Our starting design is an antibody Fv modelled against a MarR family transcriptional regulator from Pseudonocardiaceae. Its heavy chain lies across the target's helices and reaches the N-terminal loop, while its light chain faces basic residues on the strands.

The target sequence is: MTASTLSHRDVEFLKAVADGRVELTASSEPHVYVDGLSCCDQFGARLLIHAGLVRRVPGNGSRIPAKLTDAGRDAIR

The starting design is: VH: EVQLVESGGGLVQPGGSLRLSCAASGFTVSLFFIHWVRQAPGKGLEWVGWIYLRQGKTDYADSVKGRFTISADTSKNTAYLQMNSLRAEDTAVYYCARQAEDILYWGQGTLVTVSS VL: DIQMTQSPSSLSASVGDRVTITCRASQDIYDALAWYQQKPGKAPKLLIYSADTLESGVPSRFSGSGSGTDFTLTISSLQPEDFATYYCQQGESTRLTFGQGTKVEIK

Predicted structure:
């Protein structure tokens, strides 16, 4: 059995996604915004996105709302 | 370049055990979901289970739960599938795959044959 | 678990034909749908991800469409190398599920 290595910052980011406070640009390496401001830990946020915990809500625009996947919801439970 | 190489397949009798290895390169195995997916001869794809070390969790298909265990060794960048109490219906090519968002990057597979 | 129903199970077509394969999810998976091609003796190869995005190096005759529960893979002009089995896969749930496959045979 392996203990979780998700940091407090990682969990708070995921909670912000669940609250609808996160937006992503449409790039394959998206820029991440929290409450309309650039996220201070772009690398950590992108790692969670690439792992499959966070994805874009399908749609158009320069900044696209993010949502949690099932894995992302499980990570903050 | 992401690569996964499965090994450890072979012939085993019913009730036996076998451990498969999935050696990863081009990415760090502890940062992503690693899945095992199998394909019986002439059949479709069946998900077996996953490990995600960042949550310290695994999950398994009902058909293998209690018999199969997924683990990983981060120092070797390798995931494992321990298969116990093997049955004829477990005969398949076993693939490991790294999940990236909603897609999988597959290894080439290793054949497991469970036969008397 | 999310069930993926793929149709047809097999088809025969001629070189140059337009081929359409459908996949239906038992619940909303948004655009979390991938299409794979598998040739005998080889691992599945990614063609399309996020429902409609073509993987690098995949010929432009392949396209994907759909969202929600209904998805389509289209081959606009079938080529001899497209003889293969095609699978859809949902990626919304970590408990991955695949369509049963569509075997495309050349007449």

Every structure and change in binding here is a prediction, and none has been measured. Numbering is sequential along each chain.

Heavy-chain Phe32 and Glu101 meet target His50, heavy-chain Phe33 rests on target Ala71, and heavy-chain Lys57 pairs with target Asp74.

We begin with heavy-chain Arg54 to Gln and light-chain Ala32 to Tyr. The modelled interface deteriorates sharply. Arg54, in CDR-H2, makes backbone hydrogen bonds with target Ser4 and Thr5, lies against Leu6 and forms a salt bridge with Asp10, whereas light-chain Ala32 only grazes target Arg55. The variant cannot be placed reliably. Losing the charge is a plausible cause, though the bulky tyrosine may contribute.

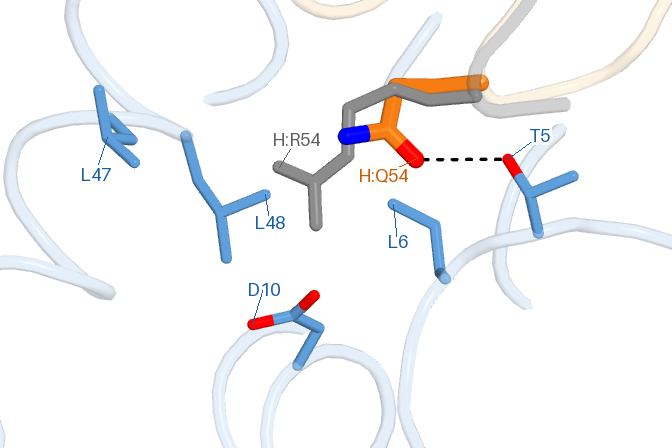
Heavy-chain Arg54 to Gln near target Leu6 and Asp10, with the old side chain gray, the new one orange and target residues blue. Throughout, dashed lines are the polar contacts of just the one model drawn; the discussion ignores those that don't recur across predictions.

Next come heavy-chain Gln55 to Met and light-chain Ala32 to Ser. This pair comes out ahead in the prediction and becomes the current lead. Gln55 hydrogen-bonds to target Asp74 and touches Ala75; methionine gives up that bond and lies against both helix residues. A flexible, nonpolar side chain may suit this surface. The serine still only brushes target Arg55, but we cannot separate the two contributions.

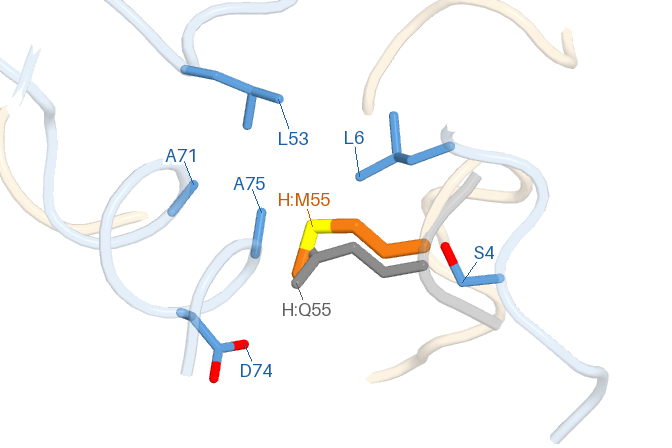
Heavy-chain Gln55 to Met beside target Asp74 and Ala75.

On that lead we try heavy-chain Leu31 to Tyr and light-chain Glu92 to Tyr. The modelled interaction gets much weaker. Leu31 skims target Leu47 and Ala51, while Glu92, in CDR-L3, pairs with target Arg55 despite the like charge of Asp70 nearby. With no dependable structure for the variant, we can only suspect the missing salt bridge or crowding by the rings.

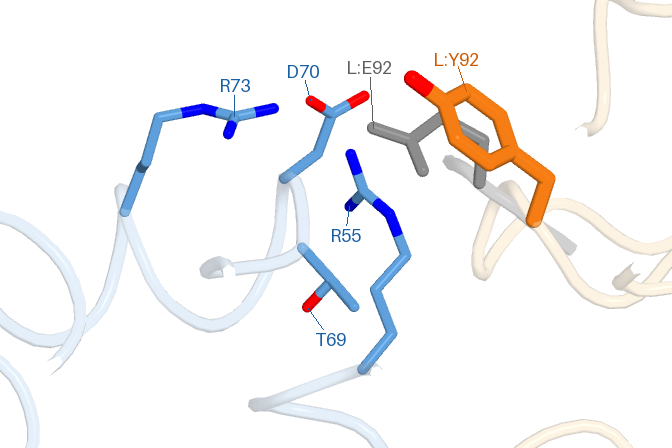
Light-chain Glu92 to Tyr with target Arg55, Asp70 and Arg73.

Now take heavy-chain Arg54 to Asn with light-chain Tyr30 to Phe. The design falls far behind in the prediction, and its placement is uncertain. Short, neutral asparagine cannot reproduce the salt bridge to target Asp10. Tyr30, in CDR-L1, rests on target Arg55 and Lys67 and hydrogen-bonds to the latter; phenylalanine keeps the ring but lacks the hydroxyl. Either loss could matter.

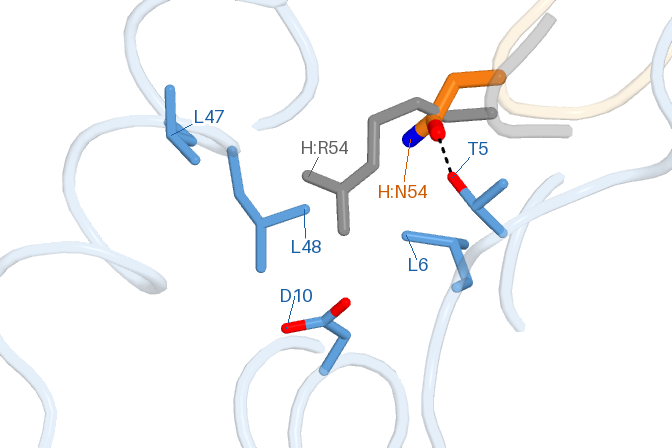
Heavy-chain Arg54 to Asn near target Thr5, Leu6 and Asp10.

The following round combines heavy-chain Tyr52 to His and light-chain Tyr30 to Gln. The modelled interface deteriorates badly. Tyr52 covers target Ala51 and Leu53, a nonpolar patch that probably suits the smaller, more polar histidine less well. Glutamine meanwhile removes the ring lying on target Arg55 and Lys67. No convincing arrangement emerges to show new contacts.

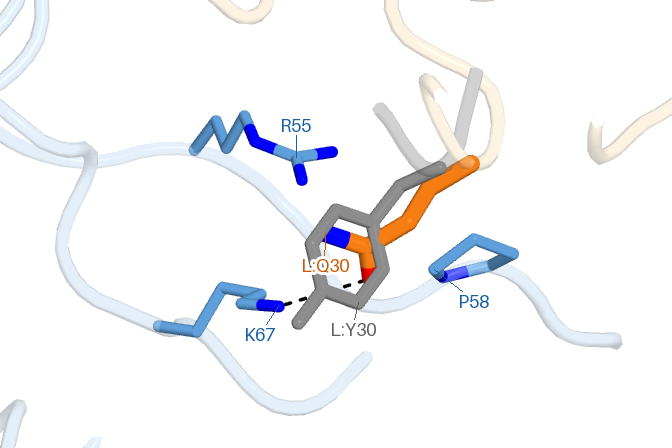
Light-chain Tyr30 to Gln beside target Arg55, Pro58 and Lys67.

What about light-chain Ser32 to Leu with light-chain Glu92 to Ala? The modelled interaction becomes far weaker. Both positions face target Arg55. Alanine removes a negative partner for it, and leucine adds nonpolar bulk where serine hardly makes contact. That may be a poor setting for arginine, although the complex is too uncertain to inspect.

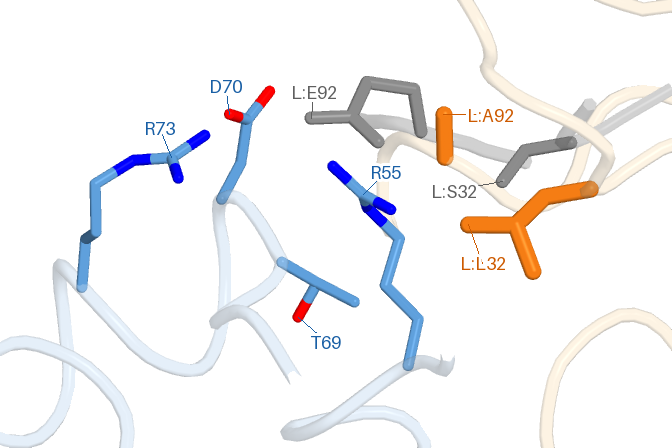
Light-chain Glu92 to Ala and Ser32 to Leu around target Arg55 and Asp70.

Staying on that chain, we try light-chain Tyr30 to Glu and Glu92 to Asp. The modelled interface improves, and both substitutions enter the current lead. Glu30 replaces the ring's packing and hydrogen bond with salt bridges to target Arg55 and Lys67. Asp92 keeps the bridge to target Arg55 and remains near Asp70. Better charge matching is the likely explanation, though neither substitution is tested alone.

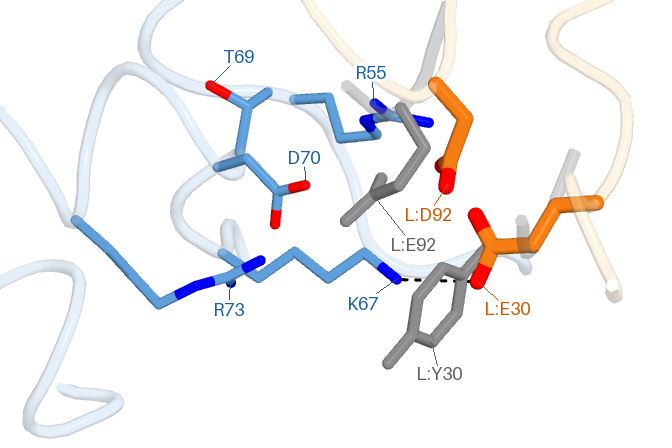
Light-chain Tyr30 to Glu and Glu92 to Asp with target Arg55, Lys67 and Asp70.

Then we have heavy-chain Tyr52 to Arg and light-chain Ser32 to Ile. This combination comes out far behind in the prediction, without a reliable fit. Arginine brings charge to the position covering target Ala51 and Leu53. In the current lead Ser32 hydrogen-bonds to target Arg55, which an isoleucine side chain cannot do. Both sites may be mismatched.

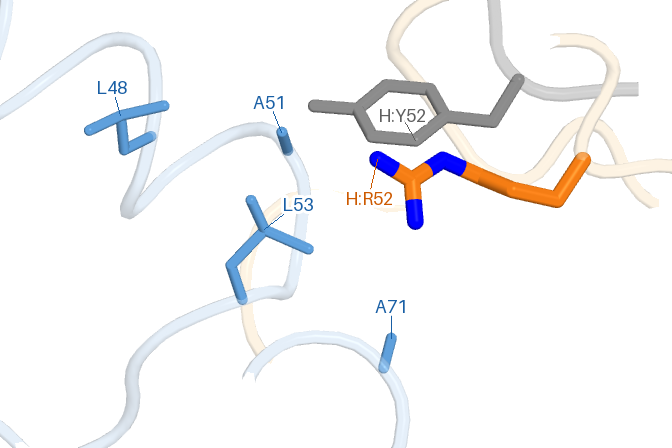
Heavy-chain Tyr52 to Arg near target Ala51 and Leu53.

Consider two neighbours, heavy-chain Arg54 to Ser and Met55 to Val. The modelled interaction weakens greatly, and the docking becomes doubtful. Serine forfeits the salt bridge to target Asp10, and short, branched valine may not reach target Asp74 and Ala75 as methionine does. Three neutral replacements for Arg54 have now fared poorly, suggesting that its charge and reach matter, although each came with another substitution.

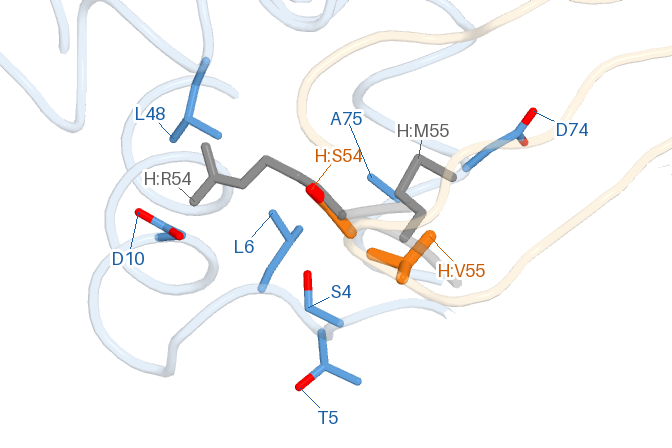
Heavy-chain Arg54 to Ser and Met55 to Val with target Asp10, Asp74 and Ala75.

We turn to heavy-chain Tyr52 to Leu and light-chain Thr94 to Ser. The modelled interface deteriorates severely, leaving no trustworthy geometry. Thr94 has only a glancing contact with target Ala71, so suspicion falls mainly on the tyrosine. Leucine is hydrophobic, but target Ala51 and Leu53 may need a broad ring over them.

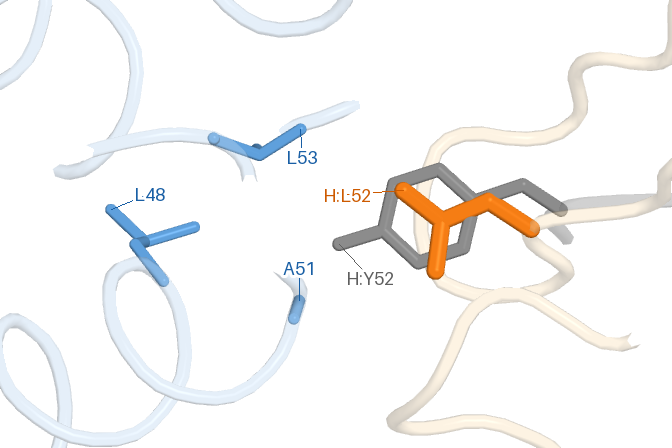
Heavy-chain Tyr52 to Leu beside target Leu48, Ala51 and Leu53.

Another round brings heavy-chain Ala100 to Leu and light-chain Ser32 to Val. The modelled interaction gets stronger, making this the current lead. In CDR-H3, Ala100 scarcely reaches target His50, whereas leucine settles against it. Neighbouring heavy-chain Glu101 also gains packing with target Ile49 and a hydrogen bond to His50. Valine loses serine's hydrogen bond to target Arg55, so the closer fit around His50 seems the likelier source of the gain.

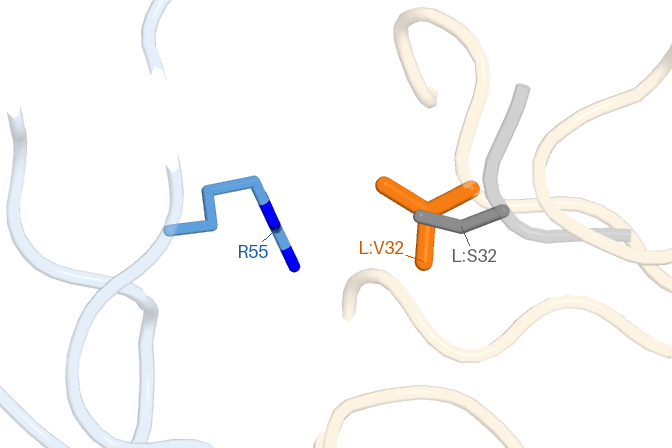
Light-chain Ser32 to Val next to target Arg55.

From there we try light-chain Val32 to Thr and Asp92 to Glu. The prediction comes out about level, and the current lead stays. Threonine sits more closely against target Arg55 than valine does. Asp92 by now only skims target Asp70, and the longer glutamate adds faint contacts with Arg55 and Arg73. These conservative exchanges appear to be tolerated together.

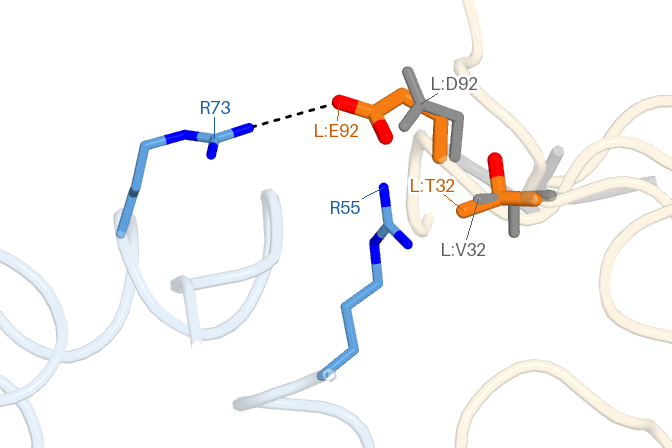
Light-chain Asp92 to Glu and Val32 to Thr near target Arg55 and Arg73.

Next are heavy-chain Leu100 to Gln and light-chain Glu30 to Lys. The design comes out behind in the prediction. Glutamine retains little of leucine's contact with target His50. Lysine loses the salt bridges to target Arg55 and Lys67 and finds no stable partner, as we might expect among like charges. Both losses probably contribute.

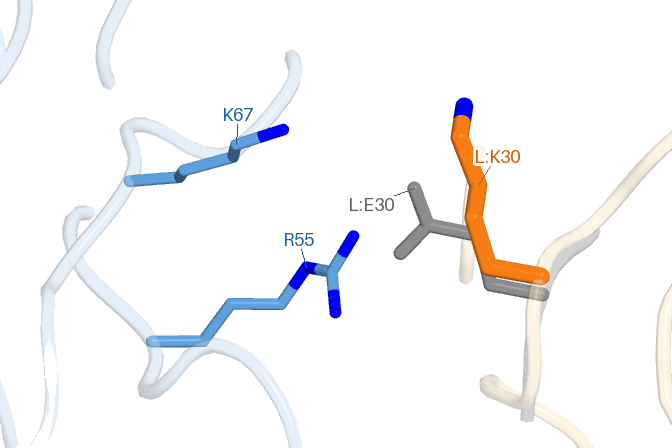
Light-chain Glu30 to Lys with target Arg55 and Lys67.

Now we pair heavy-chain Met55 to Phe with light-chain Val32 to Tyr. The modelled interface deteriorates steeply. Yet phenylalanine keeps the contacts with target Asp74 and Ala75 and adds Leu6, while tyrosine lies against target Arg55 and hydrogen-bonds to it, where valine hardly reaches. The contacts do not explain this result.

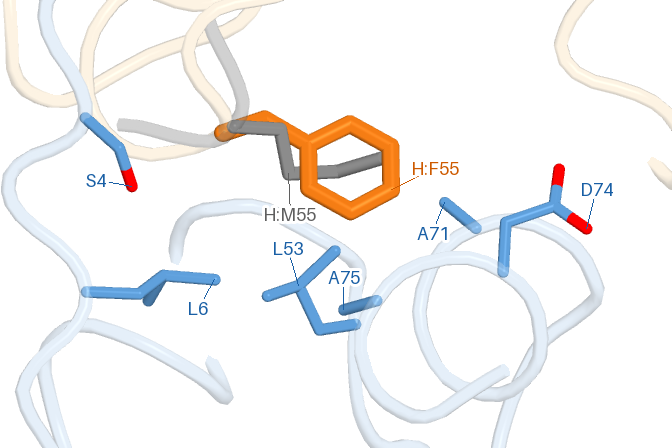
Heavy-chain Met55 to Phe among target Leu6, Asp74 and Ala75.

Take heavy-chain Tyr52 to Arg together with heavy-chain Leu53 to Ser. The modelled interaction is much weaker, with no credible placement. The substitutions remove the ring over target Ala51 and Leu53, along with the leucine that touches target Met1. Making both positions more polar plausibly strips CDR-H2 of hydrophobic support.

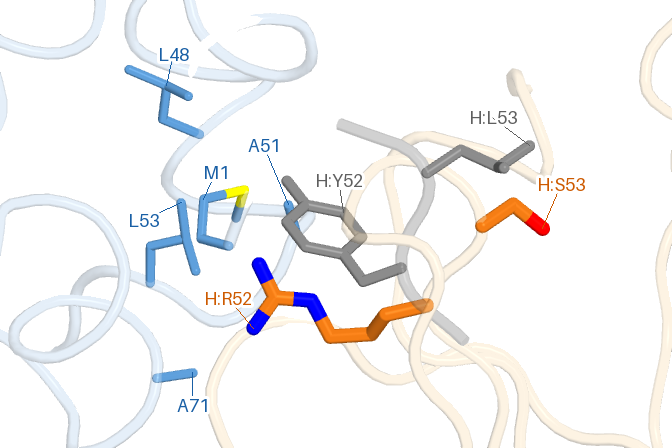
Heavy-chain Tyr52 to Arg and Leu53 to Ser near target Met1, Ala51 and Leu53.

The best design overall therefore carries heavy-chain Met55 and Leu100 with light-chain Glu30, Val32 and Asp92. It comes out far ahead of the start in the prediction, and its interface is modelled with confidence.

Its sequence is: VH: EVQLVESGGGLVQPGGSLRLSCAASGFTVSLFFIHWVRQAPGKGLEWVGWIYLRMGKTDYADSVKGRFTISADTSKNTAYLQMNSLRAEDTAVYYCARQLEDILYWGQGTLVTVSS VL: DIQMTQSPSSLSASVGDRVTITCRASQDIEDVLAWYQQKPGKAPKLLIYSADTLESGVPSRFSGSGSGTDFTLTISSLQPEDFATYYCQQGDSTRLTFGQGTKVEIK

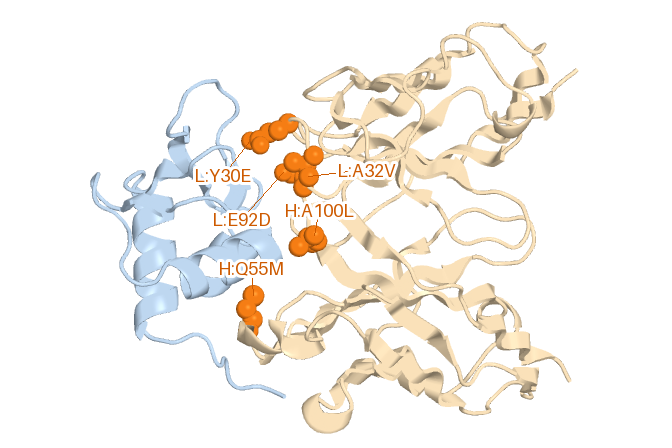
The whole final complex, with the target pale blue, the binder pale orange and side chains that differ from the start as orange spheres.

So what does this target want? Substitutions always came in pairs, so preferences at single positions are inferences. In CDR-H2, the predictions favor heavy-chain Tyr52 over target Ala51 and Leu53, heavy-chain Arg54 reaching the target's N-terminal loop and Asp10, and flexible heavy-chain Met55 beside positive Lys57 at target Asp74. Around target His50, they favor nonpolar heavy-chain Leu100, alongside the unvaried Phe32 and hydrogen-bonding Glu101. Target Arg55 and Lys67 call for an acid at light-chain position 30, supported by either acid at 92 and a small residue at 32.

The predictions argue against neutralizing heavy-chain Arg54, replacing heavy-chain Tyr52, putting positive charge at light-chain 30, or going larger than valine or threonine at light-chain 32, even when the extra bulk appears to add contacts.